# Reading side-chain replacements in a minibinder against a flavodoxin domain

The target is a flavodoxin domain-containing protein from Bacillota, possibly just one domain of it.

Target sequence: MKYSIIYSSKTGNTEQLANHLKEILPQDDCIYYGKPNVIAKDADLLFIGTWIDKGTCSEEIQLFLKDIEDKKIFLFGTCGFGESEQYFLDLSERIQKNINPSCSVLGSFICQGKMPMIVRERYSTMFANDPEKAKNLIDNFDRALSHPDANDLINLEKTILNCIE

The site combines loops bearing Asp53, Lys54 and Phe81 with helices bearing Tyr87, Arg94 and the stretch from Ile118 to Leu137. The helical, 91-residue starting binder is the first reference, and each variant is built on and compared with the best design so far.

Starting binder: SIRIPEKNLFALFRYMMALGDKYGEYVVYDVVNEMLEEPPSADELIDALEQLIKQLEDDPKNKELVKKLREAVQYLKSGKTDLIEFVKERQ

A model of the two together, with the target as the first chain:
Amino acid sequence: MKYSIIYSSKTGNTEQLANHLKEILPQDDCIYYGKPNVIAKDADLLFIGTWIDKGTCSEEIQLFLKDIEDKKIFLFGTCGFGESEQYFLDLSERIQKNINPSCSVLGSFICQGKMPMIVRERYSTMFANDPEKAKNLIDNFDRALSHPDANDLINLEKTILNCIE
Amino acid sequence: SIRIPEKNLFALFRYMMALGDKYGEYVVYDVVNEMLEEPPSADELIDALEQLIKQLEDDPKNKELVKKLREAVQYLKSGKTDLIEFVKERQ
Repeated sequence: MKYSIIYSSKTGNTEQLANHLKEILPQDDCIYYGKPNVIAKDADLLFIGTWIDKGTCSEEIQLFLKDIEDKKIFLFGTCGFGESEQYFLDLSERIQKNINPSCSVLGSFICQGKMPMIVRERYSTMFANDPEKAKNLIDNFDRALSHPDANDLINLEKTILNCIE
Repeated sequence: SIRIPEKNLFALFRYMMALGDKYGEYVVYDVVNEMLEEPPSADELIDALEQLIKQLEDDPKNKELVKKLREAVQYLKSGKTDLIEFVKERQ
């Protein structure tokens, strides 16, 4: 089965997931690996990775998806906010609104990804008068620092095995 | 062009984040993070607020947030930039 891996990554988090996919999938079946490119559309199966930007996939991925028709798709992504597994499922559903109905979305996987330290500093300044809010945002930031981690990569692999042969 | 001061952006976005559910709050915060890398012009802020409206307008849990985002866009389009005053008028 011929496949492509296409991803958009701002700080390297989504790239870590994409690199792992390339390591575990049959190398000889890979048509394309990298940023959005028309060559990727030659595969029947598209692994499409995005960071979460304003509650959906990045603009780069949105533009790529507009012309994708009649493909099997597996979505993967990273998000700085790790509210819950249900939150990640809801994000996946929102991202899928960018996918042509002629495509078949086989599954999805979203995990947390580490954020730059400037984000942590901004929580303190922006919410100086609301220390409980600042603490909640900083606690989320601190949990995200270790992600993507080895368990995230294992769970990505398990999700793929459950929905792609 | 004139850049929106950080204190005005913080006032606007604290107000907007408080109006949203968790999803809406995080969507607004993502926009704040981008703007605080380089303070925006009024036109850049309008563009960002319109992106937020587009992302949130079909979400029934964020109807009040979307309403206030639209009001902020009109305020800026009218040539006003005192976002601290904008927030005070609505509290």

Structures and outcomes alike are computed, not measured: each replacement's effect is inferred from how a prediction rates the interface.

## K22Q + N33K

Binder Lys22 rests against target Glu83, and binder Asn33 hydrogen-bonds to target Arg122. What happens when both change?

Result: The variant ranks far lower. Gln22 finds no steady partner, and Lys33 only grazes the target's Gly80 and Val119. Losing the Arg122 bonds while bringing positive charge nearby may be costly.

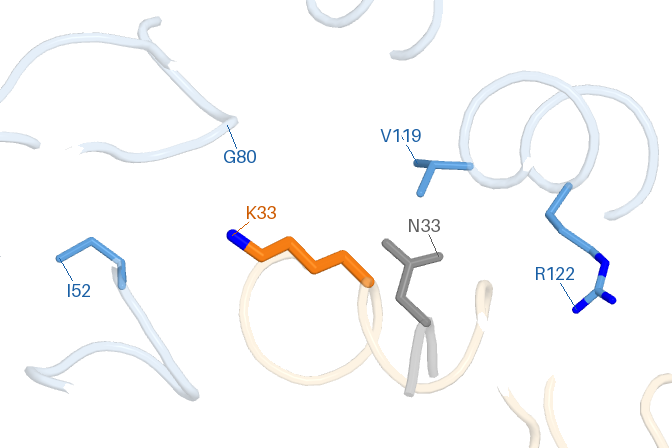
N33K near target Gly80, Val119 and Arg122, with the old side chain gray, the new one orange and target residues blue. Here and below, any dashes link polar atoms that lie close in one sampled model; a bond that most other predictions lack is treated as absent in the text.

## Y29L + E34Q

Binder Tyr29 contacts the target's Phe81, Tyr123 and Met126. Binder Glu34 pairs with target Lys54 but lies near Asp53, a like charge. How do leucine and glutamine fare?

Result: This pair ranks far higher and becomes the reference. Leu29 trades target Met126 for Leu137, Gln34 hydrogen-bonds to both Asp53 and Lys54, and binder Asn33 gains a bond to Tyr123. Relief of charge repulsion plausibly helps, though neither replacement is tested alone.

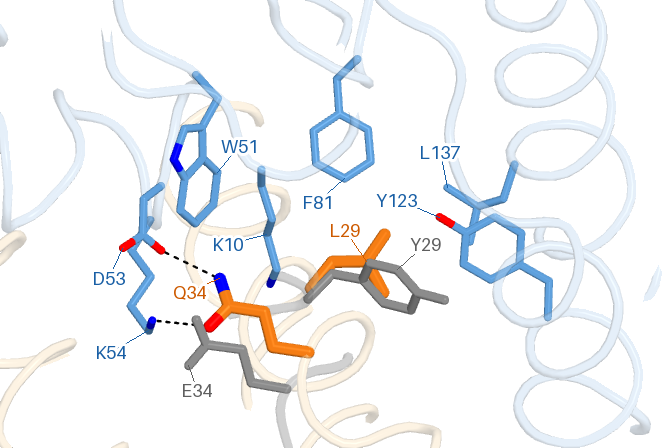
Y29L + E34Q with target Asp53, Lys54, Phe81, Tyr123 and Leu137.

## R14Q + Y23M + L29V + L36Q

The binder's Arg14 and Tyr23 bond to the target backbone at Met126 and Gly55, while its Leu29 and Leu36 contacts include Phe81 and Ile118, respectively. Do these replacements matter?

Result: The ranking is about level, so the reference stays. Gln14 keeps the backbone bond, Met23 lies against target Tyr87, Asp90, Leu91 and Arg94, and Val29 retains Phe81 and Tyr123. These contacts may offset Gln36's near detachment.

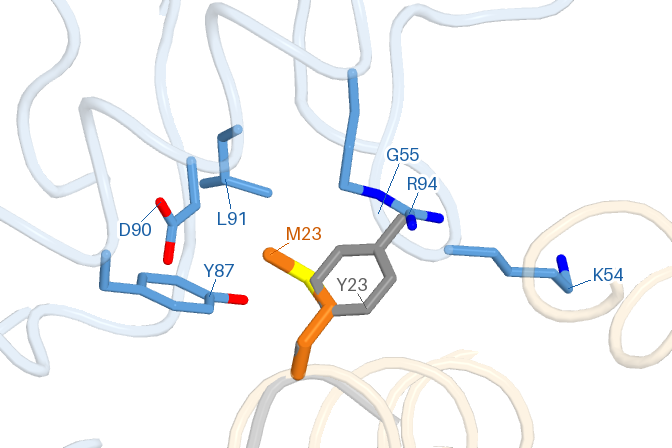
Y23M beside target Tyr87, Asp90, Leu91 and Arg94.

## D30E + Q51G

Binder Asp30 bonds to the backbone of target Lys54, which binder Gln51 only brushes. What follows from lengthening one and removing the other's side chain?

Result: The variant ranks lower, although Glu30 adds contacts with the target's Gly55, Phe81 and Tyr87. The contacts do not explain this; glycine may destabilize the binder's third helix.

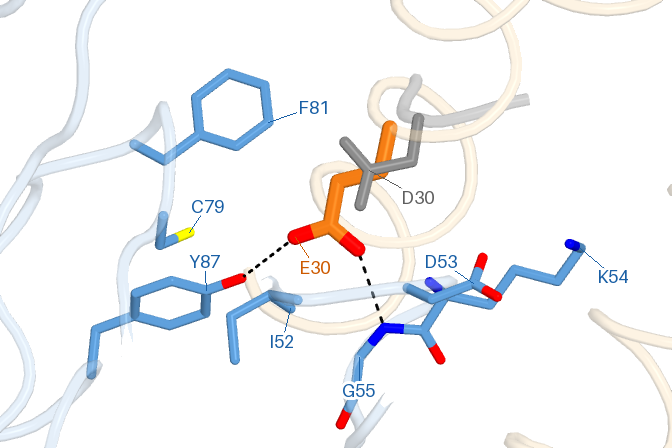
D30E among target Lys54, Gly55, Phe81 and Tyr87.

## F10M + E37Q

In the binder's first helix, Phe10 lies on target Thr125 and Met126; binder Glu37 has no steady partner. Can methionine and glutamine substitute?

Result: They rank lower. Met10 keeps both contacts and adds target Arg122, and Gln37 stays unengaged. Binder Asn33 loses its bond to Tyr123, a possible cause.

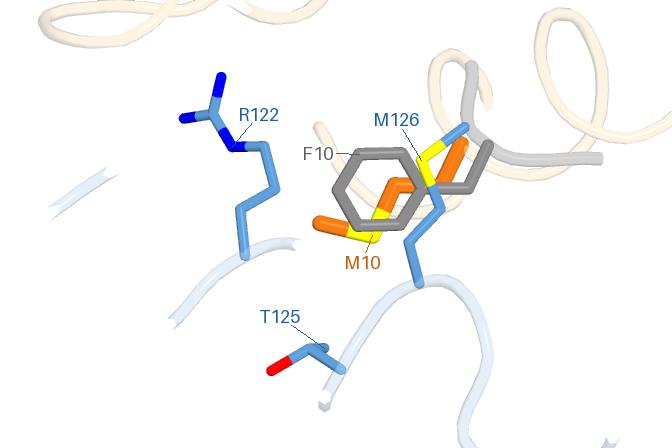
F10M beside target Arg122, Thr125 and Met126.

## K22R + D30E

Binder Lys22 touches target Glu83 near the like-charged Lys133, and binder Asp30 holds the Lys54 backbone. What do longer side chains with the same charges do?

Result: The design ranks lower, despite a salt bridge from Arg22 to target Glu83 and Glu30's added contacts with Gly55 and Phe81. As in the earlier D30E variant, binder Tyr23 leaves Leu91, suggesting disturbed packing.

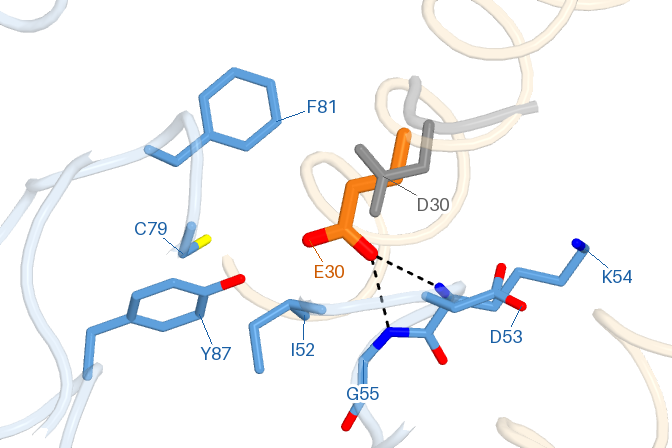
D30E near target Lys54, Gly55 and Phe81.

## Y23H + V32F

Binder Tyr23 bonds to target Gly55 and packs against Leu91 and Arg94; binder Val32 touches Met126. How does shrinking one and enlarging the other compare?

Result: It ranks lower. His23 loses the bond and the Leu91 contact, and Phe32 gains no partner. Binder Leu29 also leaves target Leu137, so poorer nonpolar packing may contribute.

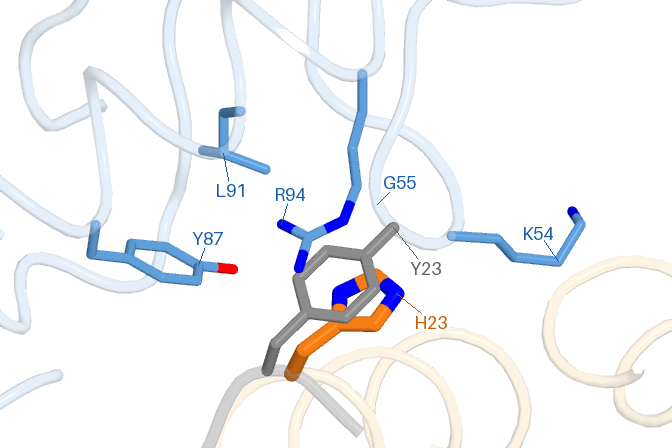
Y23H with target Gly55, Leu91 and Arg94.

## F10L + D30E + L36Y + Q55V

Binder Phe10 meets target Thr125 and Met126, Asp30 meets Lys54, Leu36 meets Ile118 and Arg122, and Gln55 meets Thr56. What if all four change?

Result: A far lower ranking follows. Leu10 keeps its partners, but Glu30 moves to target Ile52, Tyr36 to Lys10, and Val55 to Arg94. The second helix appears displaced, giving up hydrogen bonds at both 30 and 36.

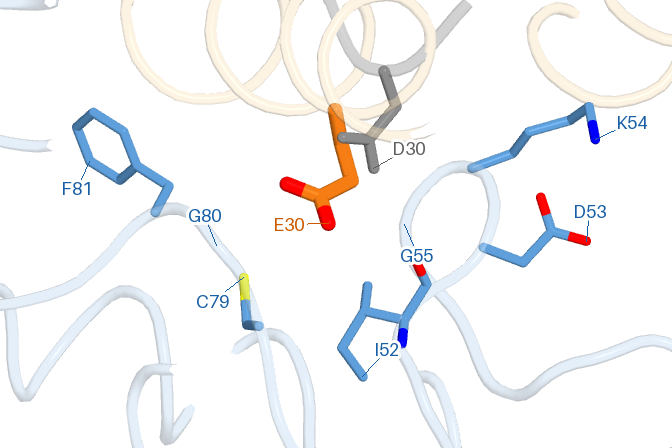
D30E near target Ile52, Lys54 and Phe81.

## Y23S + V31A + N33D + Q34E

Binder Tyr23 touches target Gly55, Leu91 and Arg94, Val31 touches Lys54, Asn33 bonds to Tyr123, and Gln34 bonds to Asp53 and Lys54. Do smaller or acidic residues suit these places?

Result: Together they rank far lower. Ser23 contacts only target Arg94, Ala31 keeps Lys54, and Asp33 loses Tyr123. Glu34 again puts negative charge beside Asp53, probably adding to the loss.

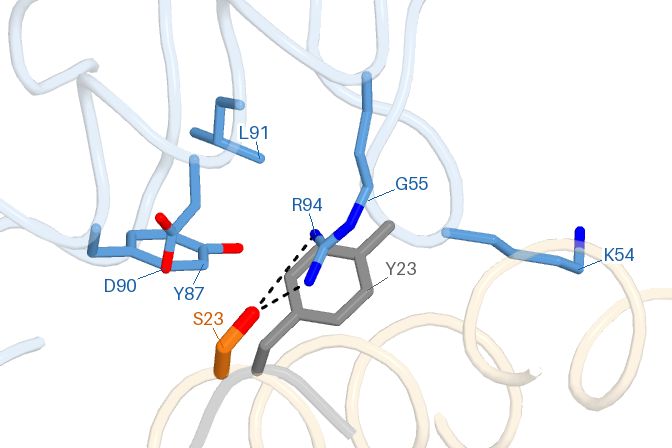
Y23S near target Gly55, Leu91 and Arg94.

## F13Y + K22E + D30Q + L36V

Binder Phe13 skims target Met126, Lys22 contacts Glu83, Asp30 holds Lys54, and Leu36 meets Ile118 and Arg122. Where does this combination rank?

Result: Far lower. Tyr13 adds nothing, Gln30 swaps target Lys54 for nearby partners, and Val36 loses its Arg122 bond. Glu22 leaves target Glu83, perhaps through repulsion, and binder Tyr26 loses its bond there too.

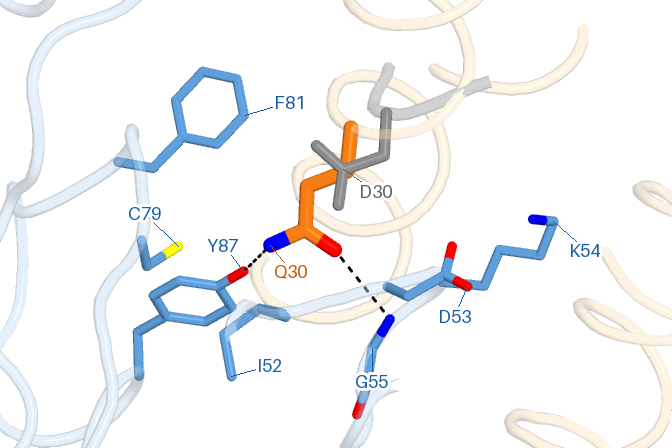
D30Q among target Ile52, Gly55, Phe81 and Tyr87.

## D30E + Q55M

Binder Asp30 engages the target's Lys54 backbone, and binder Gln55 touches Thr56. What comes of glutamate and methionine?

Result: This variant ranks far lower. Met55 adds target Arg94, but Glu30 touches only Phe81, leaving its carboxylate without a target hydrogen bond. Every lengthening at 30 has ranked lower, hinting at a size preference, though always alongside other replacements.

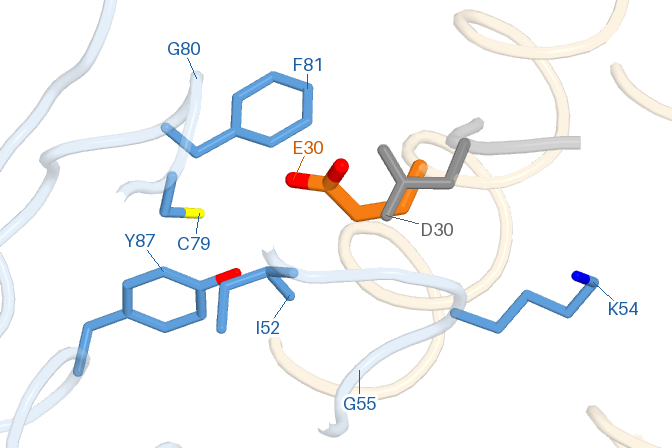
D30E beside target Lys54 and Phe81.

## R14M + K22H + V27D + E37L

Binder Arg14 bonds to target Met126, Lys22 touches Glu83, Val27 touches Lys54, and Glu37 is unengaged. How does redistributing charge play out?

Result: The design ranks lower. Asp27 forms a salt bridge with target Arg94, and Leu37 reaches Pro116 and Ile118. However, Met14 cannot make arginine's bond, His22 disengages, and binder Tyr23 leaves Gly55; these losses may outweigh the gains.

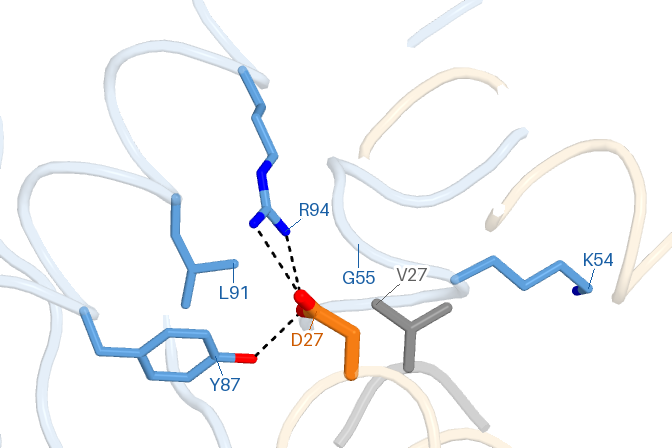
V27D with target Lys54, Tyr87 and Arg94.

## L29F + L36V

Binder Leu29 sits against target Phe81, Tyr123 and Leu137, and binder Leu36 against Ile118 and Arg122. What does shifting bulk between them do?

Result: The pair ranks lower. Val36 keeps its contacts, while Phe29 leaves target Leu137 for Val119, Arg122 and Met126. Binder Asn33 loses Tyr123, so the ring's placement, more than its size, may be the difficulty.

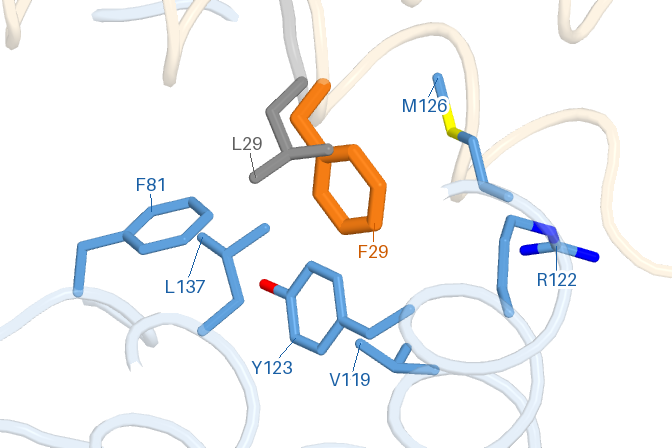
L29F among target Phe81, Arg122, Tyr123, Met126 and Leu137.

## Y26G + V27I + L29Y + P39L

Binder Tyr26 contacts target Phe81, Glu83 and Tyr87; Val27 contacts Lys54; Leu29 contacts Phe81, Tyr123 and Leu137. Binder Pro39, in a loop, has no steady partner. How does this set compare?

Result: It ranks higher and becomes the reference. Gly26 makes little contact, Ile27 reaches target Gly55 and Arg94, and Leu39 meets Arg122. Unlike the starting tyrosine, Tyr29 touches Leu137 and bonds to Lys133. Removing Tyr26's ring may let the binder settle differently, but no replacement can be credited alone.

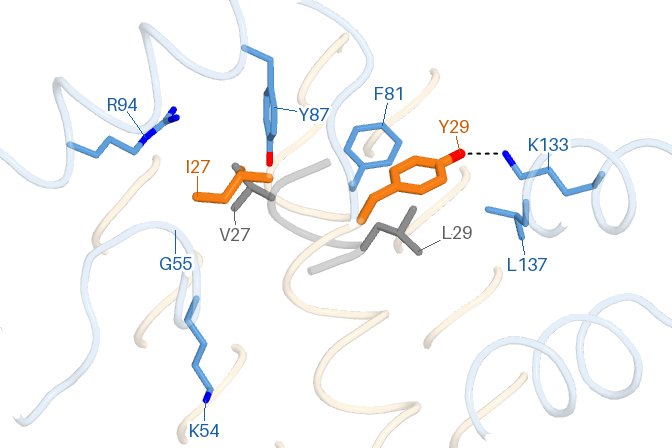
L29Y + V27I with target Gly55, Phe81, Arg94, Lys133 and Leu137, the old binder laid onto the new pose.

## Y29W + L36F + E37V + E38D

Binder Tyr29 bonds to target Lys133, Leu36 nestles among Val119, Arg122, Tyr123 and Met126, Glu37 now pairs with Lys10, and Glu38 grazes Arg122. What do these replacements bring?

Result: The ranking is far lower. Phe36 and Asp38 keep their partners, but Trp29 loses the Lys133 bond and Val37 the salt bridge. Binder Asp30 also loses a bond to target Tyr87. The missing polar links are a likely cause.

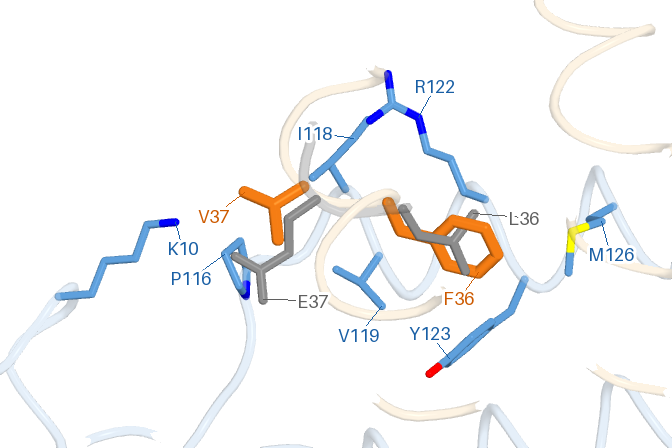
L36F + E37V near target Lys10, Pro116, Val119, Arg122 and Tyr123.

## What the target wants

The best design carries Y26G + V27I + E34Q + P39L, with tyrosine restored at 29. It ranks far higher than the start, and its interface is confidently predicted.

Final binder: SIRIPEKNLFALFRYMMALGDKYGEGIVYDVVNQMLEELPSADELIDALEQLIKQLEDDPKNKELVKKLREAVQYLKSGKTDLIEFVKERQ

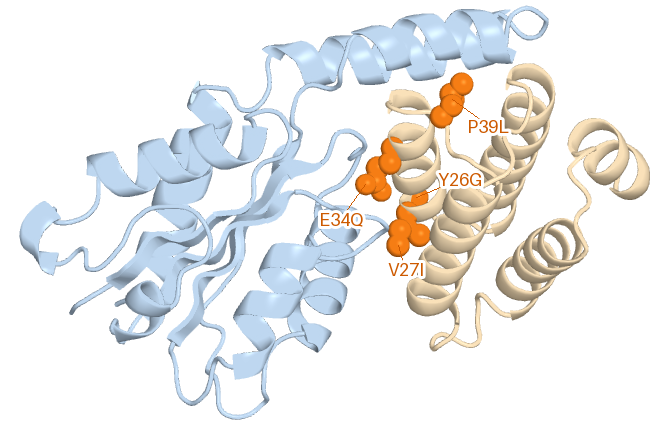
The final complex, with the target pale blue, the binder pale orange and side chains that differ from the start as orange spheres.

The predictions favor nonpolar binder residues at 10, 13, 17 and 36 around target Met126, with Arg14 bonding to its backbone. At binder position 29 they favor packing against target Phe81 and Leu137, by leucine or, in the final pose, a tyrosine that also bonds to Lys133. Ile27 and Leu39 add packing against the target's Arg94 and Arg122.

Along the binder's second helix, the favored polar residues are short Asp30 for target Phe81's backbone and Tyr87, Asn33 for Tyr123, neutral Gln34 for Asp53 and Lys54, and Glu37 for Lys10. The binder's Asp21 and Glu25 supply further acids for target Lys133 and Arg94.

The predictions argue against charge at binder position 33, an acid at 34, longer side chains at 30, and phenylalanine or tryptophan at 29. These lessons come from combined replacements and remain tentative, and extra contacts alone often fail to raise the ranking.